The target is asymmetrical bis(5'-nucleosyl)-tetraphosphatase from the Terrabacteria group, or possibly one domain of it: MLPILFIKKNKFKGVFMSTIFTKIIKKQIPGYLLYEDNLVVAFLDITQATKGHTLVVPKQEYRDILMVPEVVFAHLFKVVHQISKVLIDVFQAQGINLLNNNGKVAGQTVFHYHVHLIPRFDEKEINVVFKNNASLMLPQDYEKVQKAILVHLNK

The starting design is a minibinder of 64 residues: QNRPPFSDQEQHYFKFVIRLLRIKKKRKLEEGDFEGAAKTNAQLKQTEKYLEEFKEMKAIVEAQ

This is the structural model for those sequences.
């Protein structure tokens, strides 16, 4: 019992610290790669929520937007921009969603930073509903939110 | 450090890859591409191993 569990636990630390995206990036499992450079990889999302649904992913395992270095983040979004235009042209998409979920509450399920590129052909493909609290807001409520943010942006 | 929780969606992703590899293997066998089928089978077995390791680690972590 203990020797088998101990062996599996020790064997798994290095392997389980890598996400499925890292395994695709390292070609340990197959993926449909579209782009690769020293910093980022792009490949098809296996679910194909819409035709051409693509993930753009840093090669390093950064958990979320808070962990991605600025230089990597900026470069990744250059790649996002380039591939978005290609997807629209290739599939004659009527629009595109760029979706990046950070944290479990926001819908992140693989904790390796990634941006979804989702070409759109029909409004029913994705049903995004935002709660609208505008009727509960007064000018001073907006001013308090603005001030809190500006204090941290300006220091 | 702290690797995030092992999610059902990550497990689901492994299962989709395995499904595609099984389909690809069957197609290559039907086409008589036995070398391609053997390569695909190796990828399939490796991916099945990763899924099993993922499930075992998830169970260990959740038991704590």

The site on the target combines helix and loop. One stretch supplies F12, F16, M17, I20, F21 and K23, and is followed by a loop bearing Q28, I29 and P30. Other loops contribute I46 and the run from Q108 to F111, while K104 sits in a helix. The binder has two helices, preceded by an N-terminal loop. All structures and binding effects described here are computed rather than measured.

## Step 1: T47L

T47 lies in the binder's second helix. Its contacts are unknown, because the starting design cannot be placed reliably on the target. Put simply, T47L is predicted to make this binder hold the target less tightly. The variant's placement is also uncertain, so no contact explains why the larger, nonpolar leucine fares worse. Threonine stays.

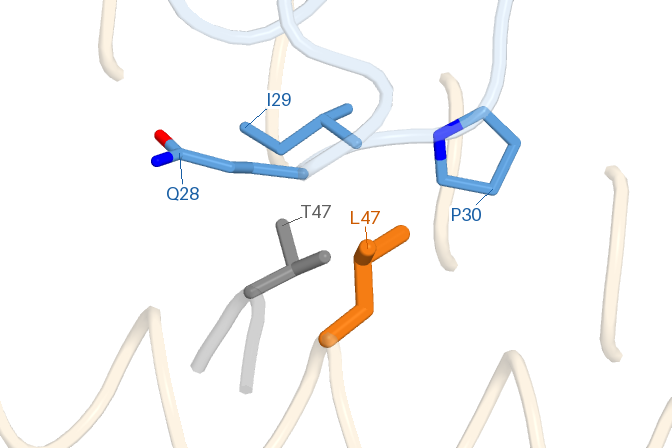
T47L is shown near target Q28, I29 and P30, with the old side chain in gray, the new one in orange and target residues in blue. Throughout, dashed lines are the polar contacts of just the one model drawn; a bond that most other predictions lack is treated as absent in the text.

## Step 2: L20I

This mutation exchanges a leucine in the binder's first helix, again without known partners, for its isomer. The predicted change in binding for L20I is essentially none. Moving the branch point closer to the backbone leaves the arrangement of the complex unresolved, and the starting design remains the best design so far.

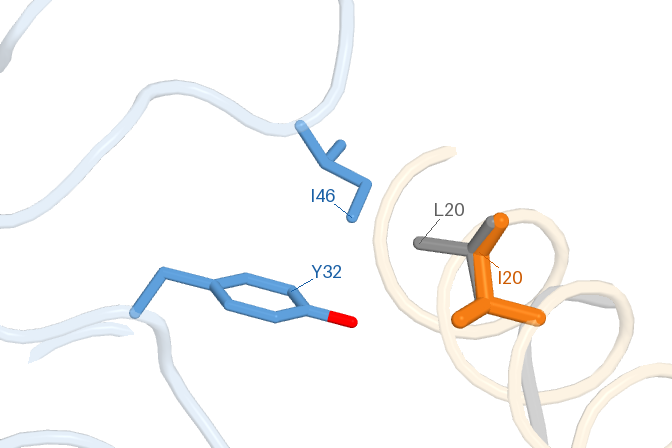
L20I is shown with target Y32 and I46.

## Step 3: F16V

Binder F16, also in the first helix and without assignable contacts, gives up its ring for a small branched side chain. What happens to predicted binding with F16V is that it stays about level. The valine rests against target I46, a reasonable pairing of nonpolar groups, but it brings no evident advantage and is not kept.

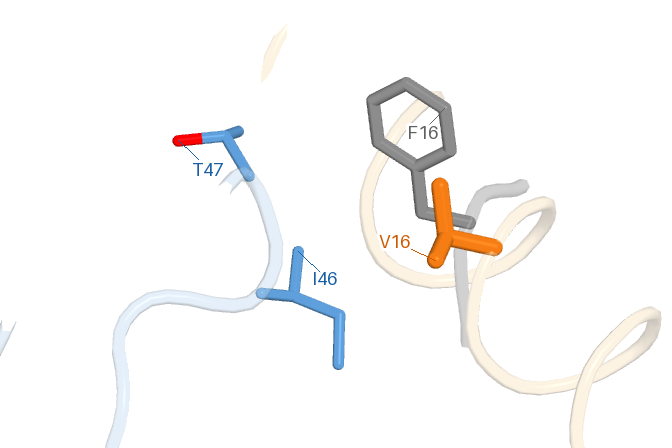
F16V is shown with target I46 and T47.

## Step 4: F6Y

F6 belongs to the binder's N-terminal loop and has no defined place on the target. The mutation under evaluation is F6Y, which adds a hydroxyl to the ring, and the result is a tighter predicted binder than the best design so far.

The complex now takes a defined arrangement, in which Y6 lies against target M17 and hydrogen bonds to its backbone. Tyrosine may help by combining a flat packing surface with a polar group that can fix its orientation. F6Y is carried forward.

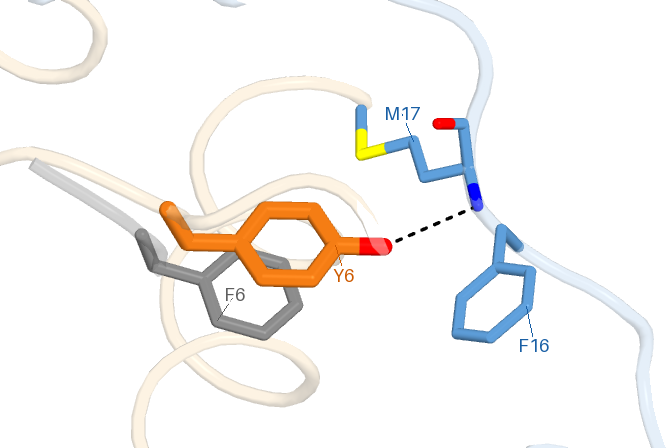
F6Y is shown with target F16 and M17.

## Step 5: S7N and I60A

In the binder's loop, S7 touches target T109 and hydrogen bonds to its backbone. I60, in the second helix, has no consistent partner. Following S7N and I60A, the target is expected to be bound less well than by the best design so far.

N7 retains both interactions with T109, and A60 just grazes target F12. These contacts do not explain the loss, and neither mutation can be blamed alone. Both are dropped.

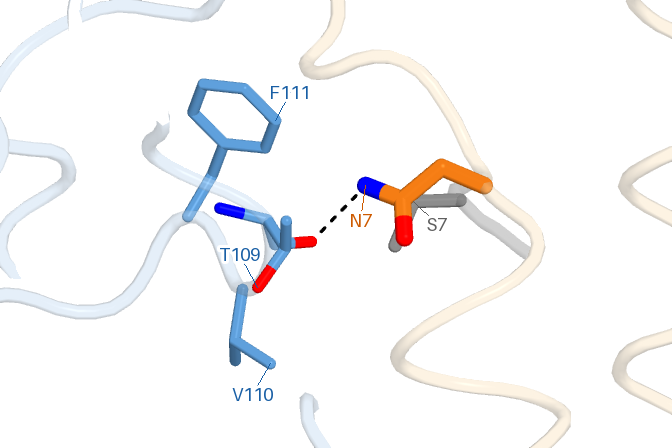
S7N is shown with target T109, V110 and F111.

## Step 6: Y6F and F14D

Y6F removes the hydroxyl from the loop residue that packs and hydrogen bonds with target M17. F14D puts a carboxylate in the first helix, where a ring lies against target I20 and K23. Put simply, the pair is predicted to make the binder hold the target far less tightly.

The variant has no dependable placement. Undoing F6Y probably accounts for some of the loss, and a short, charged aspartate is likely a poor cover for I20, even with a lysine nearby. The step does not separate these effects, and neither mutation is kept.

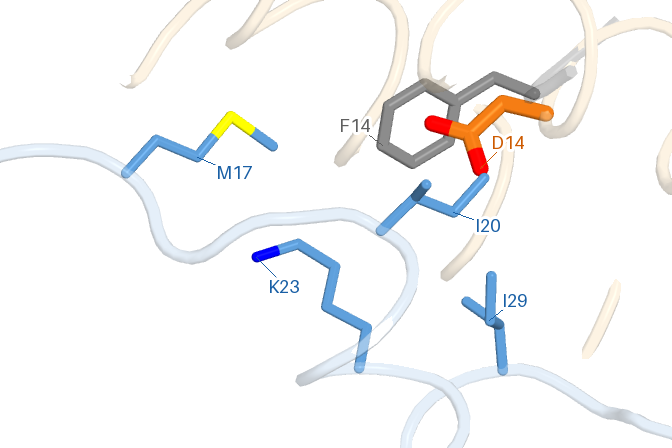
F14D is shown with target M17, I20, K23 and I29, with the variant laid onto the earlier design's pose.

## Step 7: P5Y and F54W

Binder P5, in the loop, rests on target F111, while F54, in the second helix, meets target M17. The predicted change in binding for P5Y with F54W is a decrease.

Y5 reaches target K104, T109 and F111, but W54 only brushes M17. Elsewhere, binder Y13 gains target I24 and binder M57 gains target V15, while binder V17 loses target I46. This suggests that the binder shifts to accommodate the added bulk, although this step alone cannot say which ring is responsible. The pair is set aside.

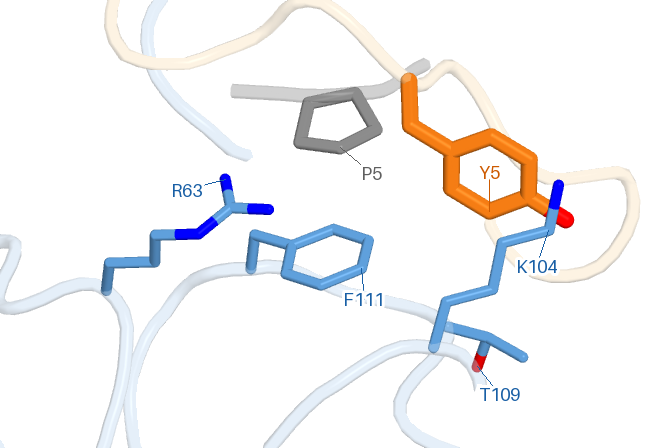
P5Y is shown with target R63, K104, T109 and F111.

## Step 8: Y50G

From the binder's second helix, Y50 spans target M17, K23, Q28 and I29. What happens to predicted binding with Y50G is that it falls. The binder can no longer be positioned with confidence. Glycine removes the whole packing surface of the side chain and also tends to destabilize helices, and either effect could contribute. Y50 stays.

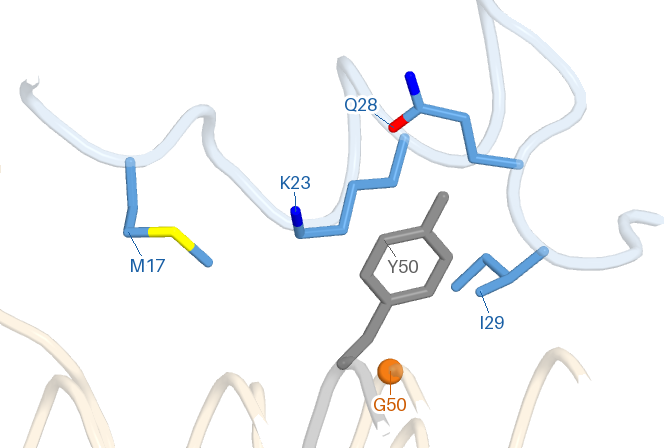
Y50G is shown with target M17, K23, Q28 and I29.

## Step 9: Y50D

The same tyrosine, lying across target M17, K23, Q28 and I29, now becomes aspartate. With Y50D under evaluation, the result is a looser predicted binder than the best design so far. Again no reliable arrangement emerges. Since both glycine and aspartate fall short, the simplest inference is that this patch favors a large side chain with ample nonpolar surface. Tyrosine is retained.

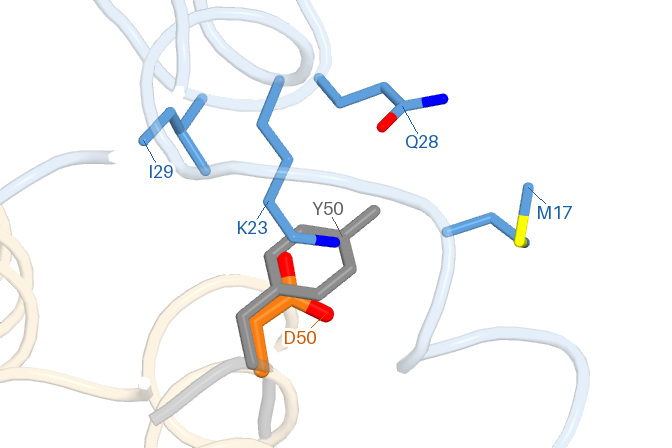
Y50D is shown with target M17, K23, Q28 and I29.

## Step 10: L21D

L21, in the binder's first helix, sits against target P30. Following L21D, the target is expected to be bound more weakly than by the best design so far.

D21 hardly reaches P30. Binder Q43 gains a hydrogen bond to the backbone of target Q28, but target I46 loses both its backbone hydrogen bond with binder Y13 and its packing with binder V17. A charge facing the nonpolar proline ring plausibly unsettles this side of the helix. Leucine stays.

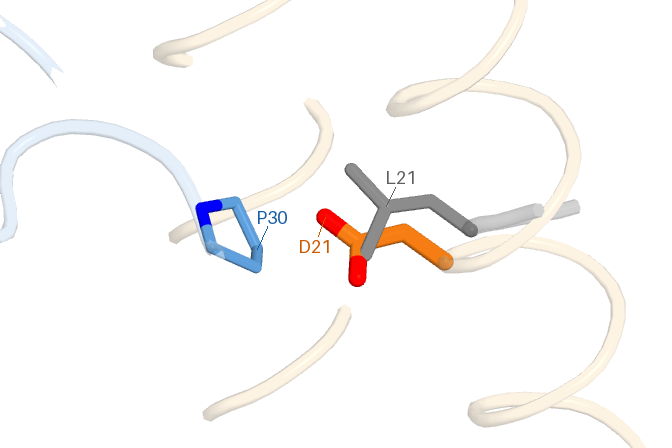
L21D is shown with target P30.

## Step 11: Y13M

Binder Y13, in the first helix, contacts target I20, F21 and I46 and hydrogen bonds to the backbone of I46. Put simply, Y13M is predicted to make the binder hold the target more tightly.

M13 touches the same hydrophobic residues without the hydrogen bond, and binder E56 gains a salt bridge with target K8. Flexible methionine may fit this nonpolar cluster better than a rigid ring, enough to outweigh a lost polar interaction. Y13M joins F6Y in the best design so far.

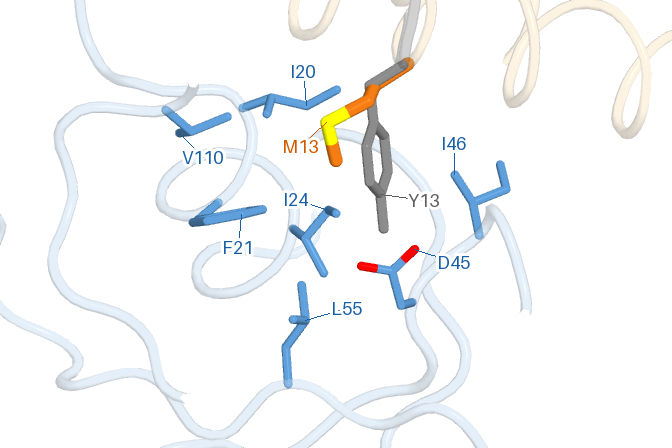
Y13M is shown among target residues including I20, F21, I24 and I46.

## Step 12: R3Y and E53I

R3, in the binder's loop, makes no lasting contact, and E53, in the second helix, only skims target F12. The predicted change in binding for R3Y with E53I is a decline.

Y3 lies against target R63, G103 and F111 and hydrogen bonds to target D64. Binder I53 meets target M17 and binder P4 gains F111, while the salt bridge from E56 to target K8 disappears. The cause of the decline is unclear, but added contacts evidently do not guarantee a better prediction. Both mutations are dropped.

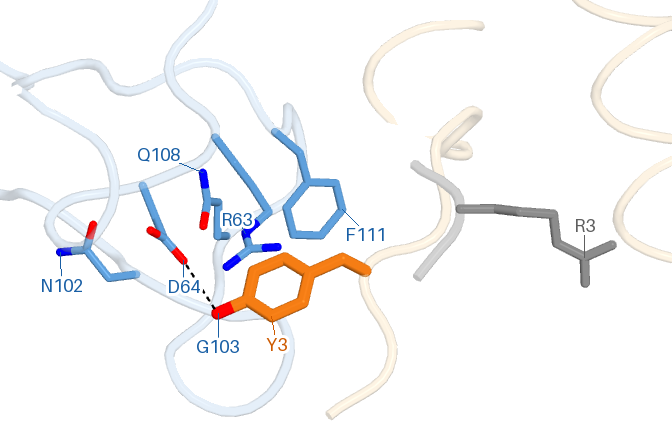
R3Y is shown near target R63, D64, G103 and F111, with the old binder laid onto the new pose.

## Step 13: L21M and E56Y

Binder L21 rests on target P30. E56, in the second helix, pairs with target K8 and touches target F12. What happens to predicted binding with L21M and E56Y is that it holds roughly steady.

M21 keeps the contact with P30, whereas Y56 finds no stable partner. Unless the two effects cancel, position 21 accepts another nonpolar residue more readily than aspartate, and the salt bridge matters little. Neither mutation is adopted.

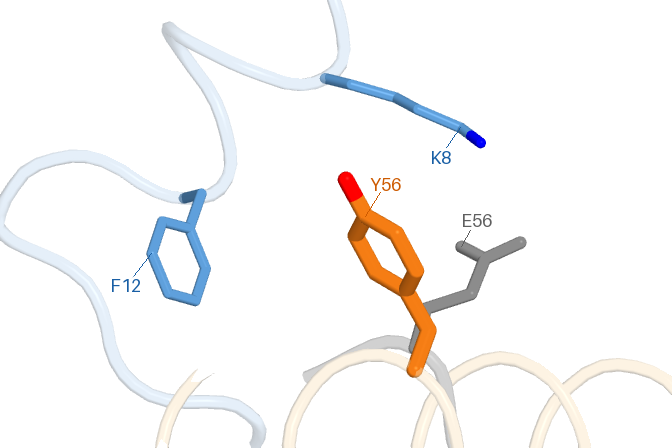
E56Y is shown with target K8 and F12.

## Step 14: P5Y

The binder's loop proline, which lies against target F111, is now replaced on its own. It is P5Y that is being evaluated, and the result is a tighter predicted binder than the best design so far.

Y5 keeps F111 and adds target K104, probably because its ring can reach both an aromatic neighbor and the lysine's hydrocarbon stem. This points to F54W as the likelier liability in step 7, though that design also lacks Y13M. P5Y is carried forward.

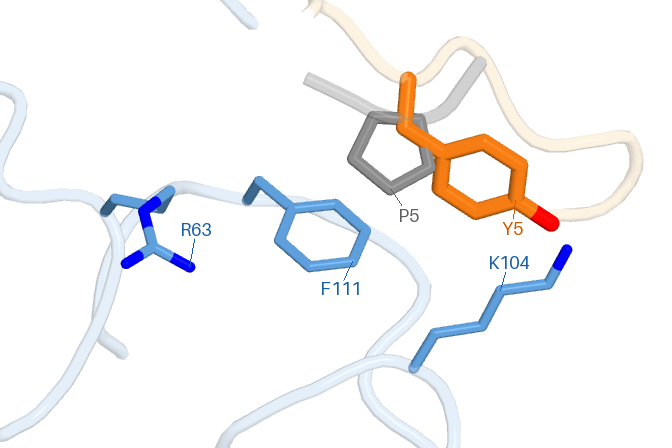
P5Y is shown with target R63, K104 and F111.

## Step 15: E56Y

In the design carrying Y5, binder E56 makes only glancing contact with target K8. Following E56Y alone, the target is expected to be bound about as well as by the best design so far.

Y56 again has no consistent partner, suggesting a peripheral position. Binder P4 loses target F16, and binder Y6 loses its hydrogen bond to the backbone of target M17, so that bond may not be the whole explanation for step 4. E56 stays.

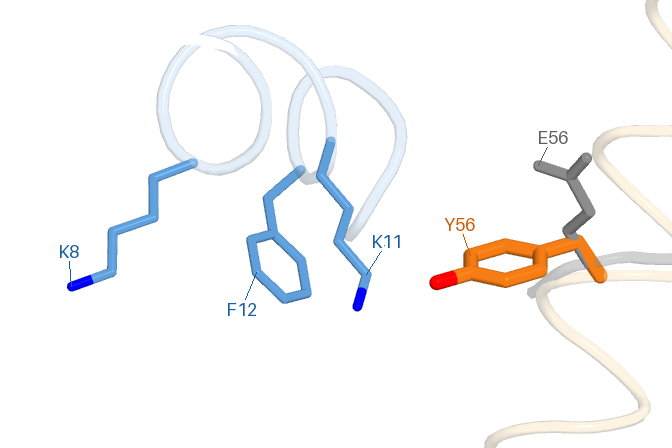
E56Y is shown with target K8, K11 and F12.

## Step 16: N2D and F14Y

N2, in the binder's loop, has no regular target contact, while F14, in the first helix, lies against target I20 and K23. Put simply, N2D and F14Y together are predicted to make the binder hold the target more tightly.

D2 merely brushes target F16. Y14 preserves the ring's packing, extends it to target I29 and hydrogen bonds to K23. These contacts make F14Y a plausible contributor, but the gain can be assigned only to the pair. Both are kept.

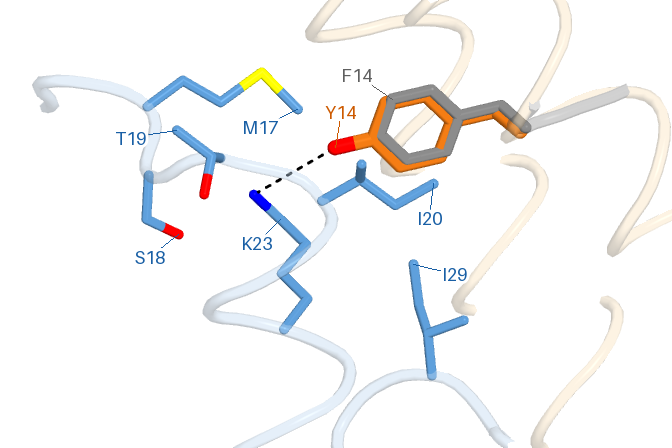
F14Y is shown among target residues including I20, K23 and I29.

## The resulting design

The best design overall carries N2D, P5Y, F6Y, Y13M and F14Y: QDRPYYSDQEQHMYKFVIRLLRIKKKRKLEEGDFEGAAKTNAQLKQTEKYLEEFKEMKAIVEAQ

It is predicted to bind far better than the starting design, and its interface is modelled with confidence.

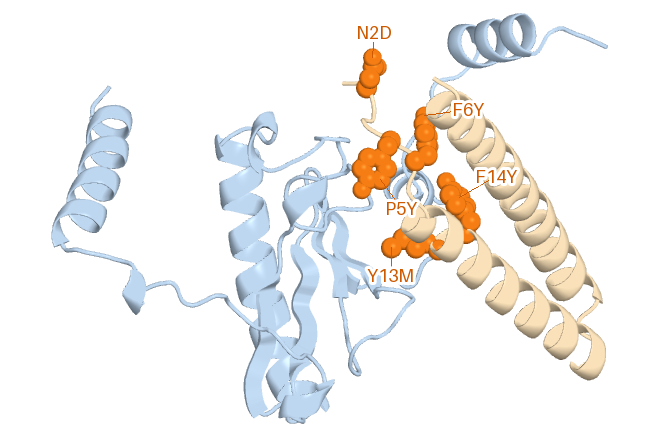
The whole final complex is shown with the target in pale blue, the binder in pale orange and the side chains that differ from the start as orange spheres.

The predictions favor a first helix with a largely nonpolar face. Binder M13 fits against target I20 and F21, binder F16 and L20 cover target I46, and binder V17 and L21 meet target P30. Polar groups accompany this packing where they have partners: binder Y14 hydrogen bonds to target K23, and binder E10 to the backbone of target I20.

On the second helix, the predictions favor the broad ring of Y50 across target M17, K23, Q28 and I29, and threonine over leucine at position 47, beside I29. Binder E53, F54 and M57 gather around target M17, and binder I60 reaches target F12.

In the loop, tyrosine is favored at positions 5 and 6. Y5 lies against target K104 and F111, while Y6, despite its earlier benefit, is not among the final design's clear contacts. Binder S7 hydrogen bonds to the backbone of target T109.

The predictions argue against stripping the ring from position 50 and against aspartate at positions 21, 50 and probably 14. Tryptophan at position 54 is also suspect. Overall, they favor nonpolar side chains sized to each patch of the target, with hydrogen bonds added where that packing is preserved.